Researcher: The target is a HAD hydrolase-like protein from the Parcubacteria group.

Target sequence: MSQLNLIFDFDGVIGDTWDSVVVANVKNNNLSGPEEAISGMNKYFSSRPDHAKDTTLSNEVLKERELSTIEFGKILLNEGFDLFNDFVHEIEKISTPNKAIVSRGSIVYIEPALAKTNISPTHILSYENHHSKEEKIEQVCKDWGVKVSEVYYFTDTLSDIYELQNFIAKDKLIGVTWGFCTKEQLLEELSPDHILDTAKDFDKLFYPKQKP

Starting minibinder: MTEKEKIRNEFYSEFYELLKEFRKKNGVKRKDFIKDEFEDVINEFEDEKGEKYSEFFDILKVKGIEYFL

Predicted complex (target, then binder):
Amino acid sequence: MSQLNLIFDFDGVIGDTWDSVVVANVKNNNLSGPEEAISGMNKYFSSRPDHAKDTTLSNEVLKERELSTIEFGKILLNEGFDLFNDFVHEIEKISTPNKAIVSRGSIVYIEPALAKTNISPTHILSYENHHSKEEKIEQVCKDWGVKVSEVYYFTDTLSDIYELQNFIAKDKLIGVTWGFCTKEQLLEELSPDHILDTAKDFDKLFYPKQKP
Amino acid sequence: MTEKEKIRNEFYSEFYELLKEFRKKNGVKRKDFIKDEFEDVINEFEDEKGEKYSEFFDILKVKGIEYFL
């Protein structure tokens, strides 16, 4: 059996961070309240990313964005959030060294949360790495000595699917239903065969006839 | 910010806190179906704050809880 190569988003996949992200948006962006934050989040996570503009930004703007993202992440850390423990458990059970985290979130909240698990990822690539998810995944593939066609990516957002659908193999771009976007949104772009309804469906991707 | 907008923000903030507490108590994820028990929480909220937030409780009665989810 070939080696499994598993790459996960954090927010809405491993970390149940929606409510903490709402609080952080209100505080960090001086919004009027949670309704305004949720409206913006729903738009953002269902939209196609515009990464072309990031390549034209000055170093000063990039530094300001990094500092803002770190402050946002400190709010998340202080507010706290639970993990999706059923899914964490399934990830911990899979016998492969090739597990990685690729996220747009800040390391300041992601790393402490992962330290509470036995996932033991080889990489935690975060906002501080400044690269697109494609570039981060390419780096993980290079370090693992595998092709992009051989890795799985797990996401909860339509935005990630738009970004990665022409990059990750169609049968290895996997949506989870317990995160930020609805199953109906994920079905706009993914086959039902590539969507996990529960954490227990994770194992079935790799071992459809698992022996006791 | 108008007074009406301020009252809406206060209503939504209280509603949202009740929803978070309900989900945590019942072990439900944000996307899961809201059960009849949450309607009891909303009825108590209305008993306490109905006059202050009357317009928004009227919206709940007409459009349902899903309007604010």

How does the binder sit?

Modeller: All structures and binding outcomes here are computed, not measured. Along the binder's first helix, R8 forms a salt bridge with target E35, Y12 and Y16 rest against target P34 and I38, and Y16 and K20 meet target D19. In the following loop, R30 and K31 hydrogen-bond to the backbone of target F180.

Researcher: Will the target be bound less tightly after changing the binder's E to K at position 17 and K to R at position 20?

Modeller: No, far more tightly, by prediction, so this mutant becomes the incumbent. Binder position 17 has no steady contact either way. R20 keeps lysine's contact with target D19 and adds hydrogen bonds to target S20 and the E79 backbone, plausibly because arginine offers more donors. The pose also shifts: binder R8 leaves target E35 for V26 and N30, and binder E5 bonds to N30 too. Neither mutation can be credited alone.

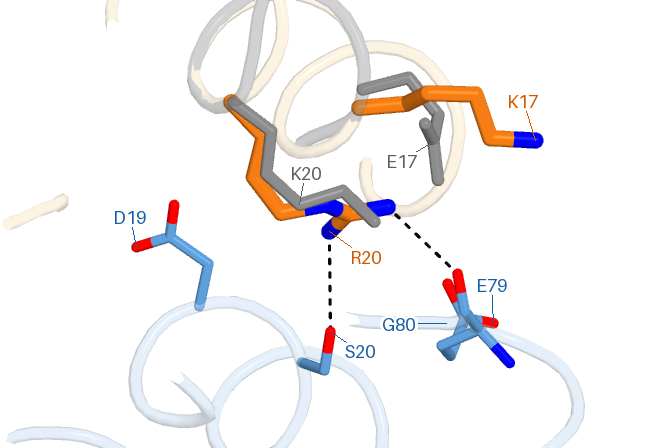
E to K at position 17 and K to R at position 20, overlaid in the new pose, with old side chains gray, new ones orange and target D19, S20 and E79 blue. Dashes in these pictures mark polar contacts in a single prediction; only those that persist from model to model count as bonds in the text.

Researcher: Is binding lost with R to V at position 30?

Modeller: Yes, predicted binding declines steeply. In the binder's loop, R30 lies against target W18 and bonds to the backbone of target G179. Valine is short and its side chain cannot hydrogen-bond, a likely cause, though the mutant has no reliable pose.

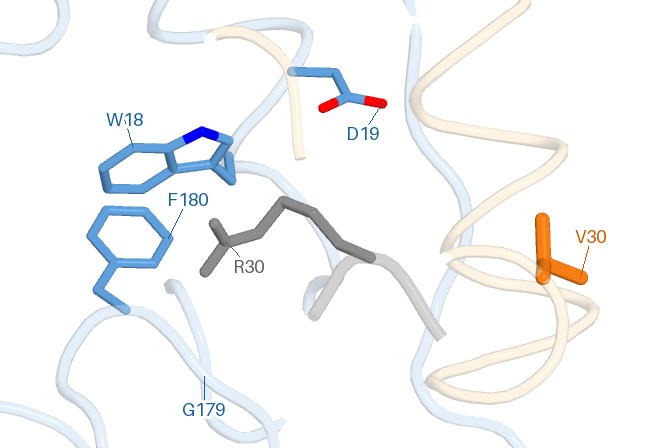
R to V at position 30, overlaid on the earlier pose, near target W18 and G179.

Researcher: True or false: E to Q at position 5 with N to M at position 9 would boost affinity.

Modeller: False; predicted affinity drops sharply. Binder M9 keeps asparagine's contact with target K27 and adds V26, but Q5 only grazes target N30, where E5 made a hydrogen bond. Binder R8 also loses target V26 and N30, suggesting a loosened helix end.

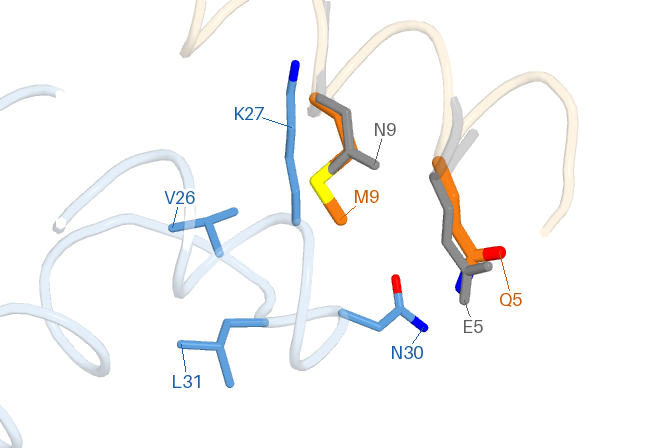
E to Q at position 5 and N to M at position 9, near target V26, K27 and N30.

Researcher: Will the target be held less tightly after Y to H at position 16 and R to L at position 20?

Modeller: Yes, much less tightly in the model. Binder H16 bonds to target S20 but gives up tyrosine's contacts with target V22 and P34. Binder L20 trades arginine's hydrogen bonds for packing against target G80 and F81. Either mutation could be responsible.

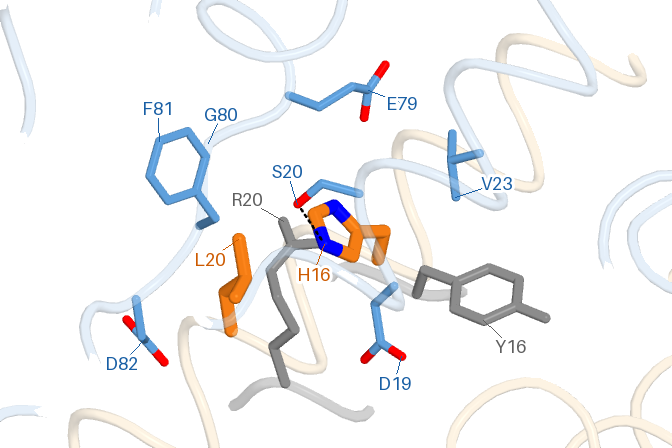
Y to H at position 16 and R to L at position 20, near target S20, G80 and F81.

Researcher: Is binding lost with Y to F at position 12?

Modeller: No, it's predicted to be roughly preserved, and the incumbent keeps Y12. Both rings lie against target G33 and P34, so the hydroxyl seems dispensable.

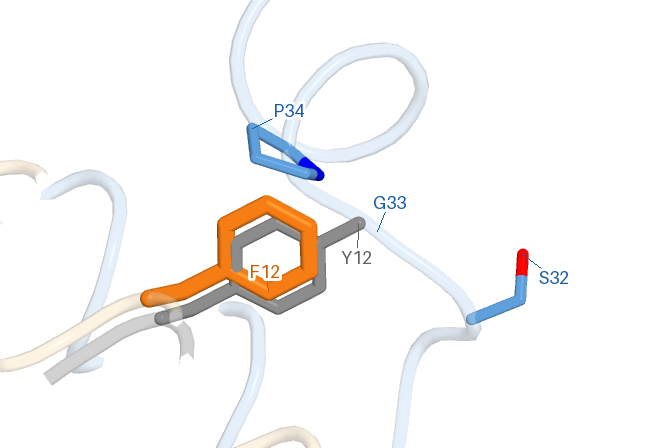
Y to F at position 12, beside target G33 and P34.

Researcher: True or false: N to L at position 9 with L to S at position 69 would raise affinity.

Modeller: False; computed affinity goes down. Binder L9 touches target V26 as well as K27, while binder R8 loses packing against target V26, N30 and L31. At the binder's tail, L69's backbone hydrogen bond to target W18 gives way to a glancing contact. Both losses may matter.

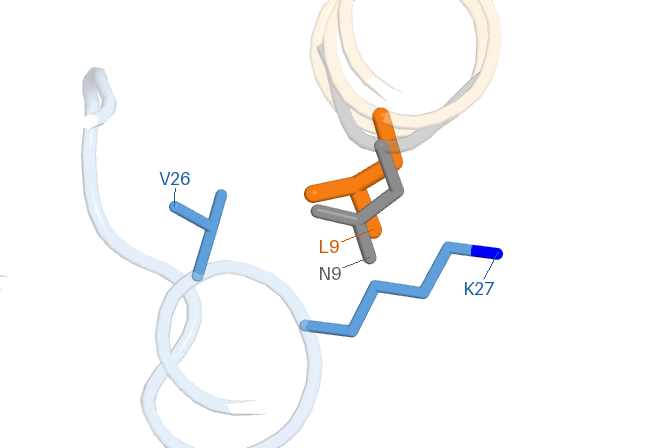
N to L at position 9, beside target V26 and K27.

Researcher: Will the target be bound less tightly after R to P at position 8?

Modeller: Yes, far less tightly, as modelled. Binder R8 lies across target V26, N30, L31 and S32, hydrogen-bonding to N30 and the L31 backbone. Proline makes no lasting contact and may also distort the helix.

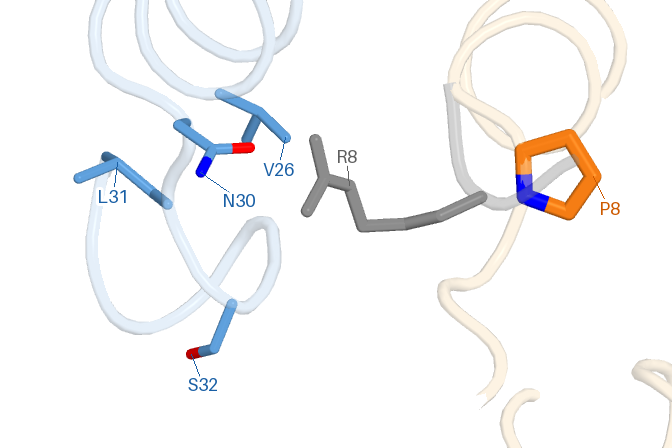
R to P at position 8, near target V26, N30 and L31.

Researcher: Is binding lost with R to E at position 8 and R to A at position 20?

Modeller: Yes, expected binding falls greatly. No dependable pose emerges, but neither new side chain can donate the hydrogen bonds that the arginines supplied around target N30 and S20.

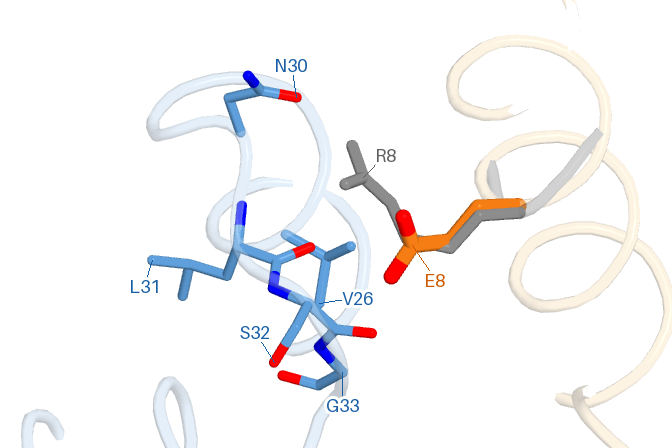
R to E at position 8, overlaid on the earlier pose, near target N30 and L31.

Researcher: True or false: R to E at position 8 with R to Y at position 23 would boost affinity.

Modeller: False; predicted affinity goes far down, and the pose is uncertain. Besides the charge reversal at position 8, tyrosine cannot reproduce binder R23's salt bridge with target D19. Their costs cannot be separated.

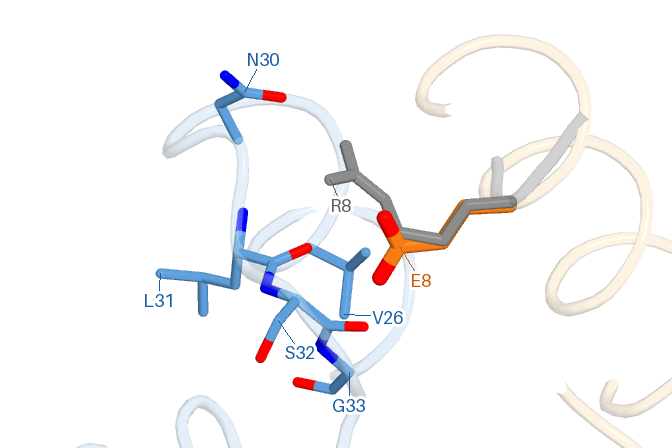
R to E at position 8, placed on the earlier pose, beside target V26 and N30.

Researcher: Will the target be bound less tightly after F to P at position 33?

Modeller: No, the prediction is tighter binding, and this mutant becomes the incumbent. Neither residue at this binder loop position steadily touches the target, and a little added packing between binder E5 and target N30 hardly explains the gain. Proline might stiffen the loop.

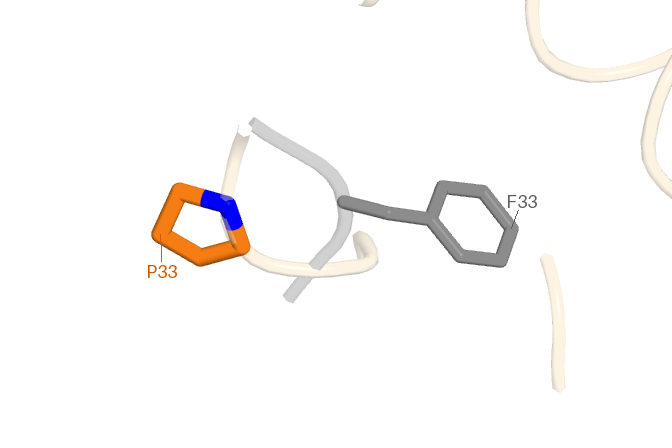
F to P at position 33, with no target residue close enough to draw.

Researcher: Is binding lost with N to M at position 9 alone?

Modeller: Yes, modelled binding declines sharply. Binder M9 keeps target K27 and reaches N30, while binder E5 and R8 lose packing there. Every mutant with a larger hydrophobic residue here also loses R8's contact with target V26, which suggests crowding.

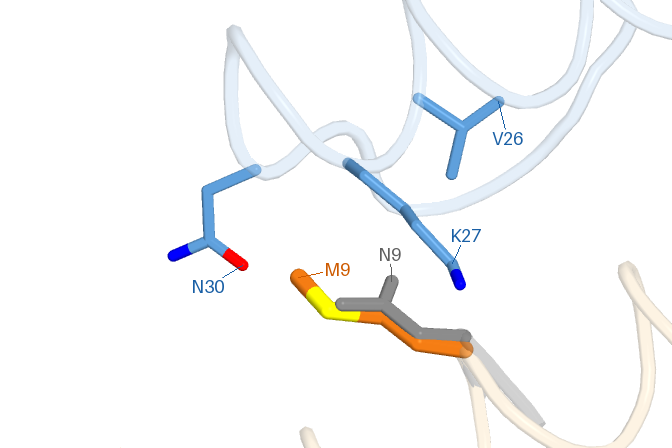
N to M at position 9, near target V26, K27 and N30.

Researcher: True or false: R to Q at position 8 with Y to F at position 16 would improve affinity.

Modeller: False; computed affinity is much lower. Binder F16 retains tyrosine's packing partners. Binder Q8 still bonds to the target L31 backbone but misses V26 and N30, and binder E5 loses N30 too. That points toward position 8 without isolating it.

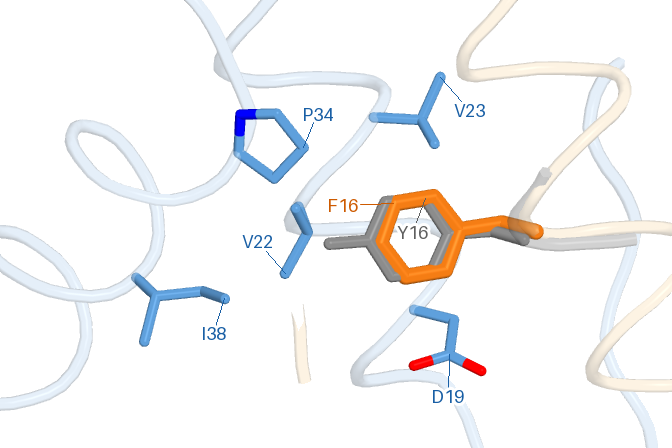
Y to F at position 16, against target D19, V22, V23 and P34.

Researcher: Will the target be held less tightly after R to Y at position 20?

Modeller: Yes, far less tightly, by prediction. Binder Y20 bonds to target D82 instead of S20 and the E79 backbone, and binder K24 loses its salt bridge with D82. The ring apparently displaces a useful neighbour while failing to replace arginine's bonds.

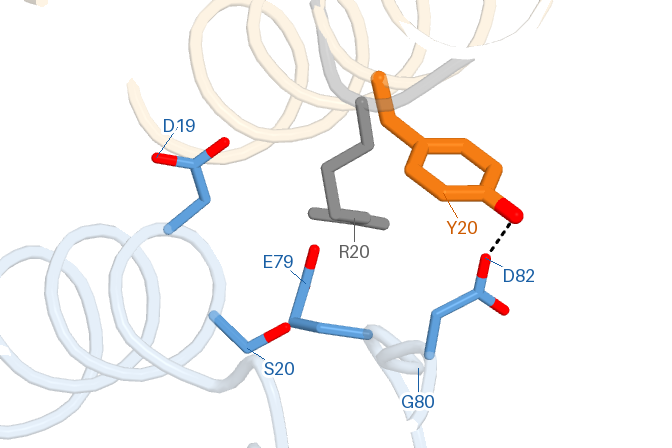
R to Y at position 20, near target S20, E79 and D82.

Researcher: Is binding lost with R to P at position 8, now alongside binder P33?

Modeller: Yes, predicted binding again declines heavily, this time without a trustworthy pose. The loop mutation seemingly cannot offset losing arginine's hold on target N30 and L31.

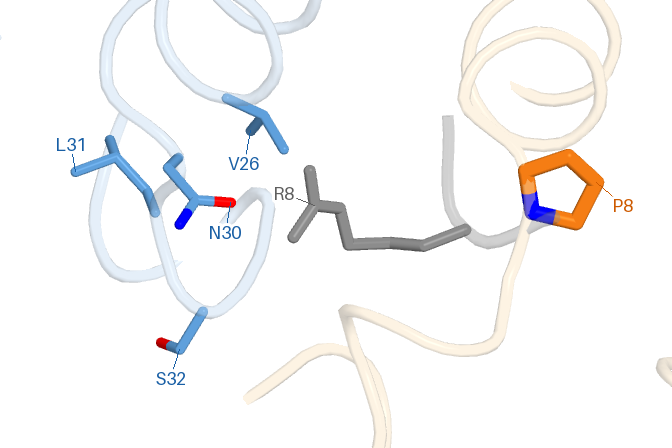
R to P at position 8, beside target N30, L31 and S32.

Researcher: True or false: R to I at position 8 with K to R at position 31 would boost affinity.

Modeller: False; expected affinity falls a long way. Of arginine's partners, binder I8 keeps only target S32. Binder R31 still bonds to the target backbone at G179 and C181, swapping T177 for F180. Position 8 is the likelier cause, though neither mutation is isolated.

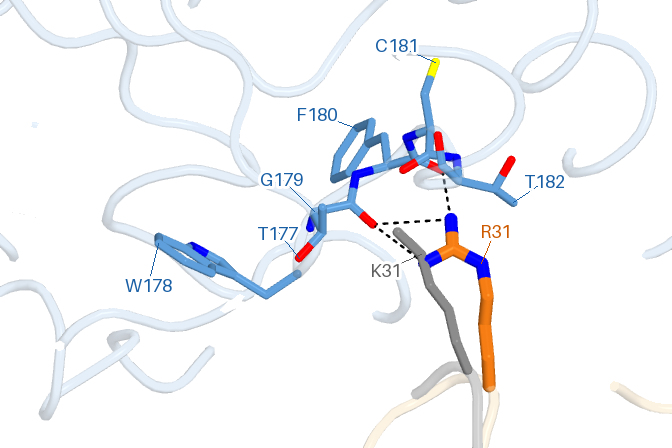
K to R at position 31, beside target T177 through T182.

Researcher: Which design ranks best overall?

Modeller: The one carrying E to K at position 17, K to R at position 20 and F to P at position 33. It has a confidently modelled interface and is predicted to bind far better than the start.

Its sequence: MTEKEKIRNEFYSEFYKLLREFRKKNGVKRKDPIKDEFEDVINEFEDEKGEKYSEFFDILKVKGIEYFL

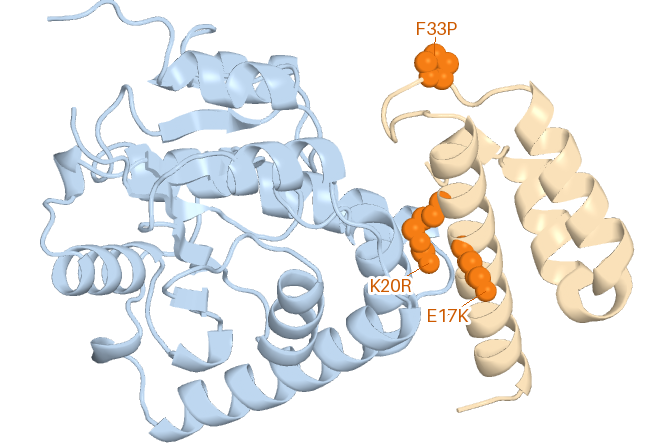
The final complex, with the target pale blue, the binder pale orange and side chains that differ from the start as orange spheres.

Researcher: What does this target want from a binder?

Modeller: The predictions favor long hydrogen-bond donors at three binder positions: R8 at target N30 and L31, R20 at target S20 and E79, and R30 at target W18 and the G179 backbone. Between the first two, aromatic rings at binder positions 12 and 16 cover target P34, with tyrosine or phenylalanine serving at 12. Proline is favored at loop position 33.

The best design also keeps E5 bonded to target N30, K31 bonded to target loop backbone, and R23 and K24 paired with target D19 and D82, though their individual worth is untested. The predictions argue against replacing the three key arginines, putting proline at helix position 8, or swapping the small, polar N9 for a bulky hydrophobic residue.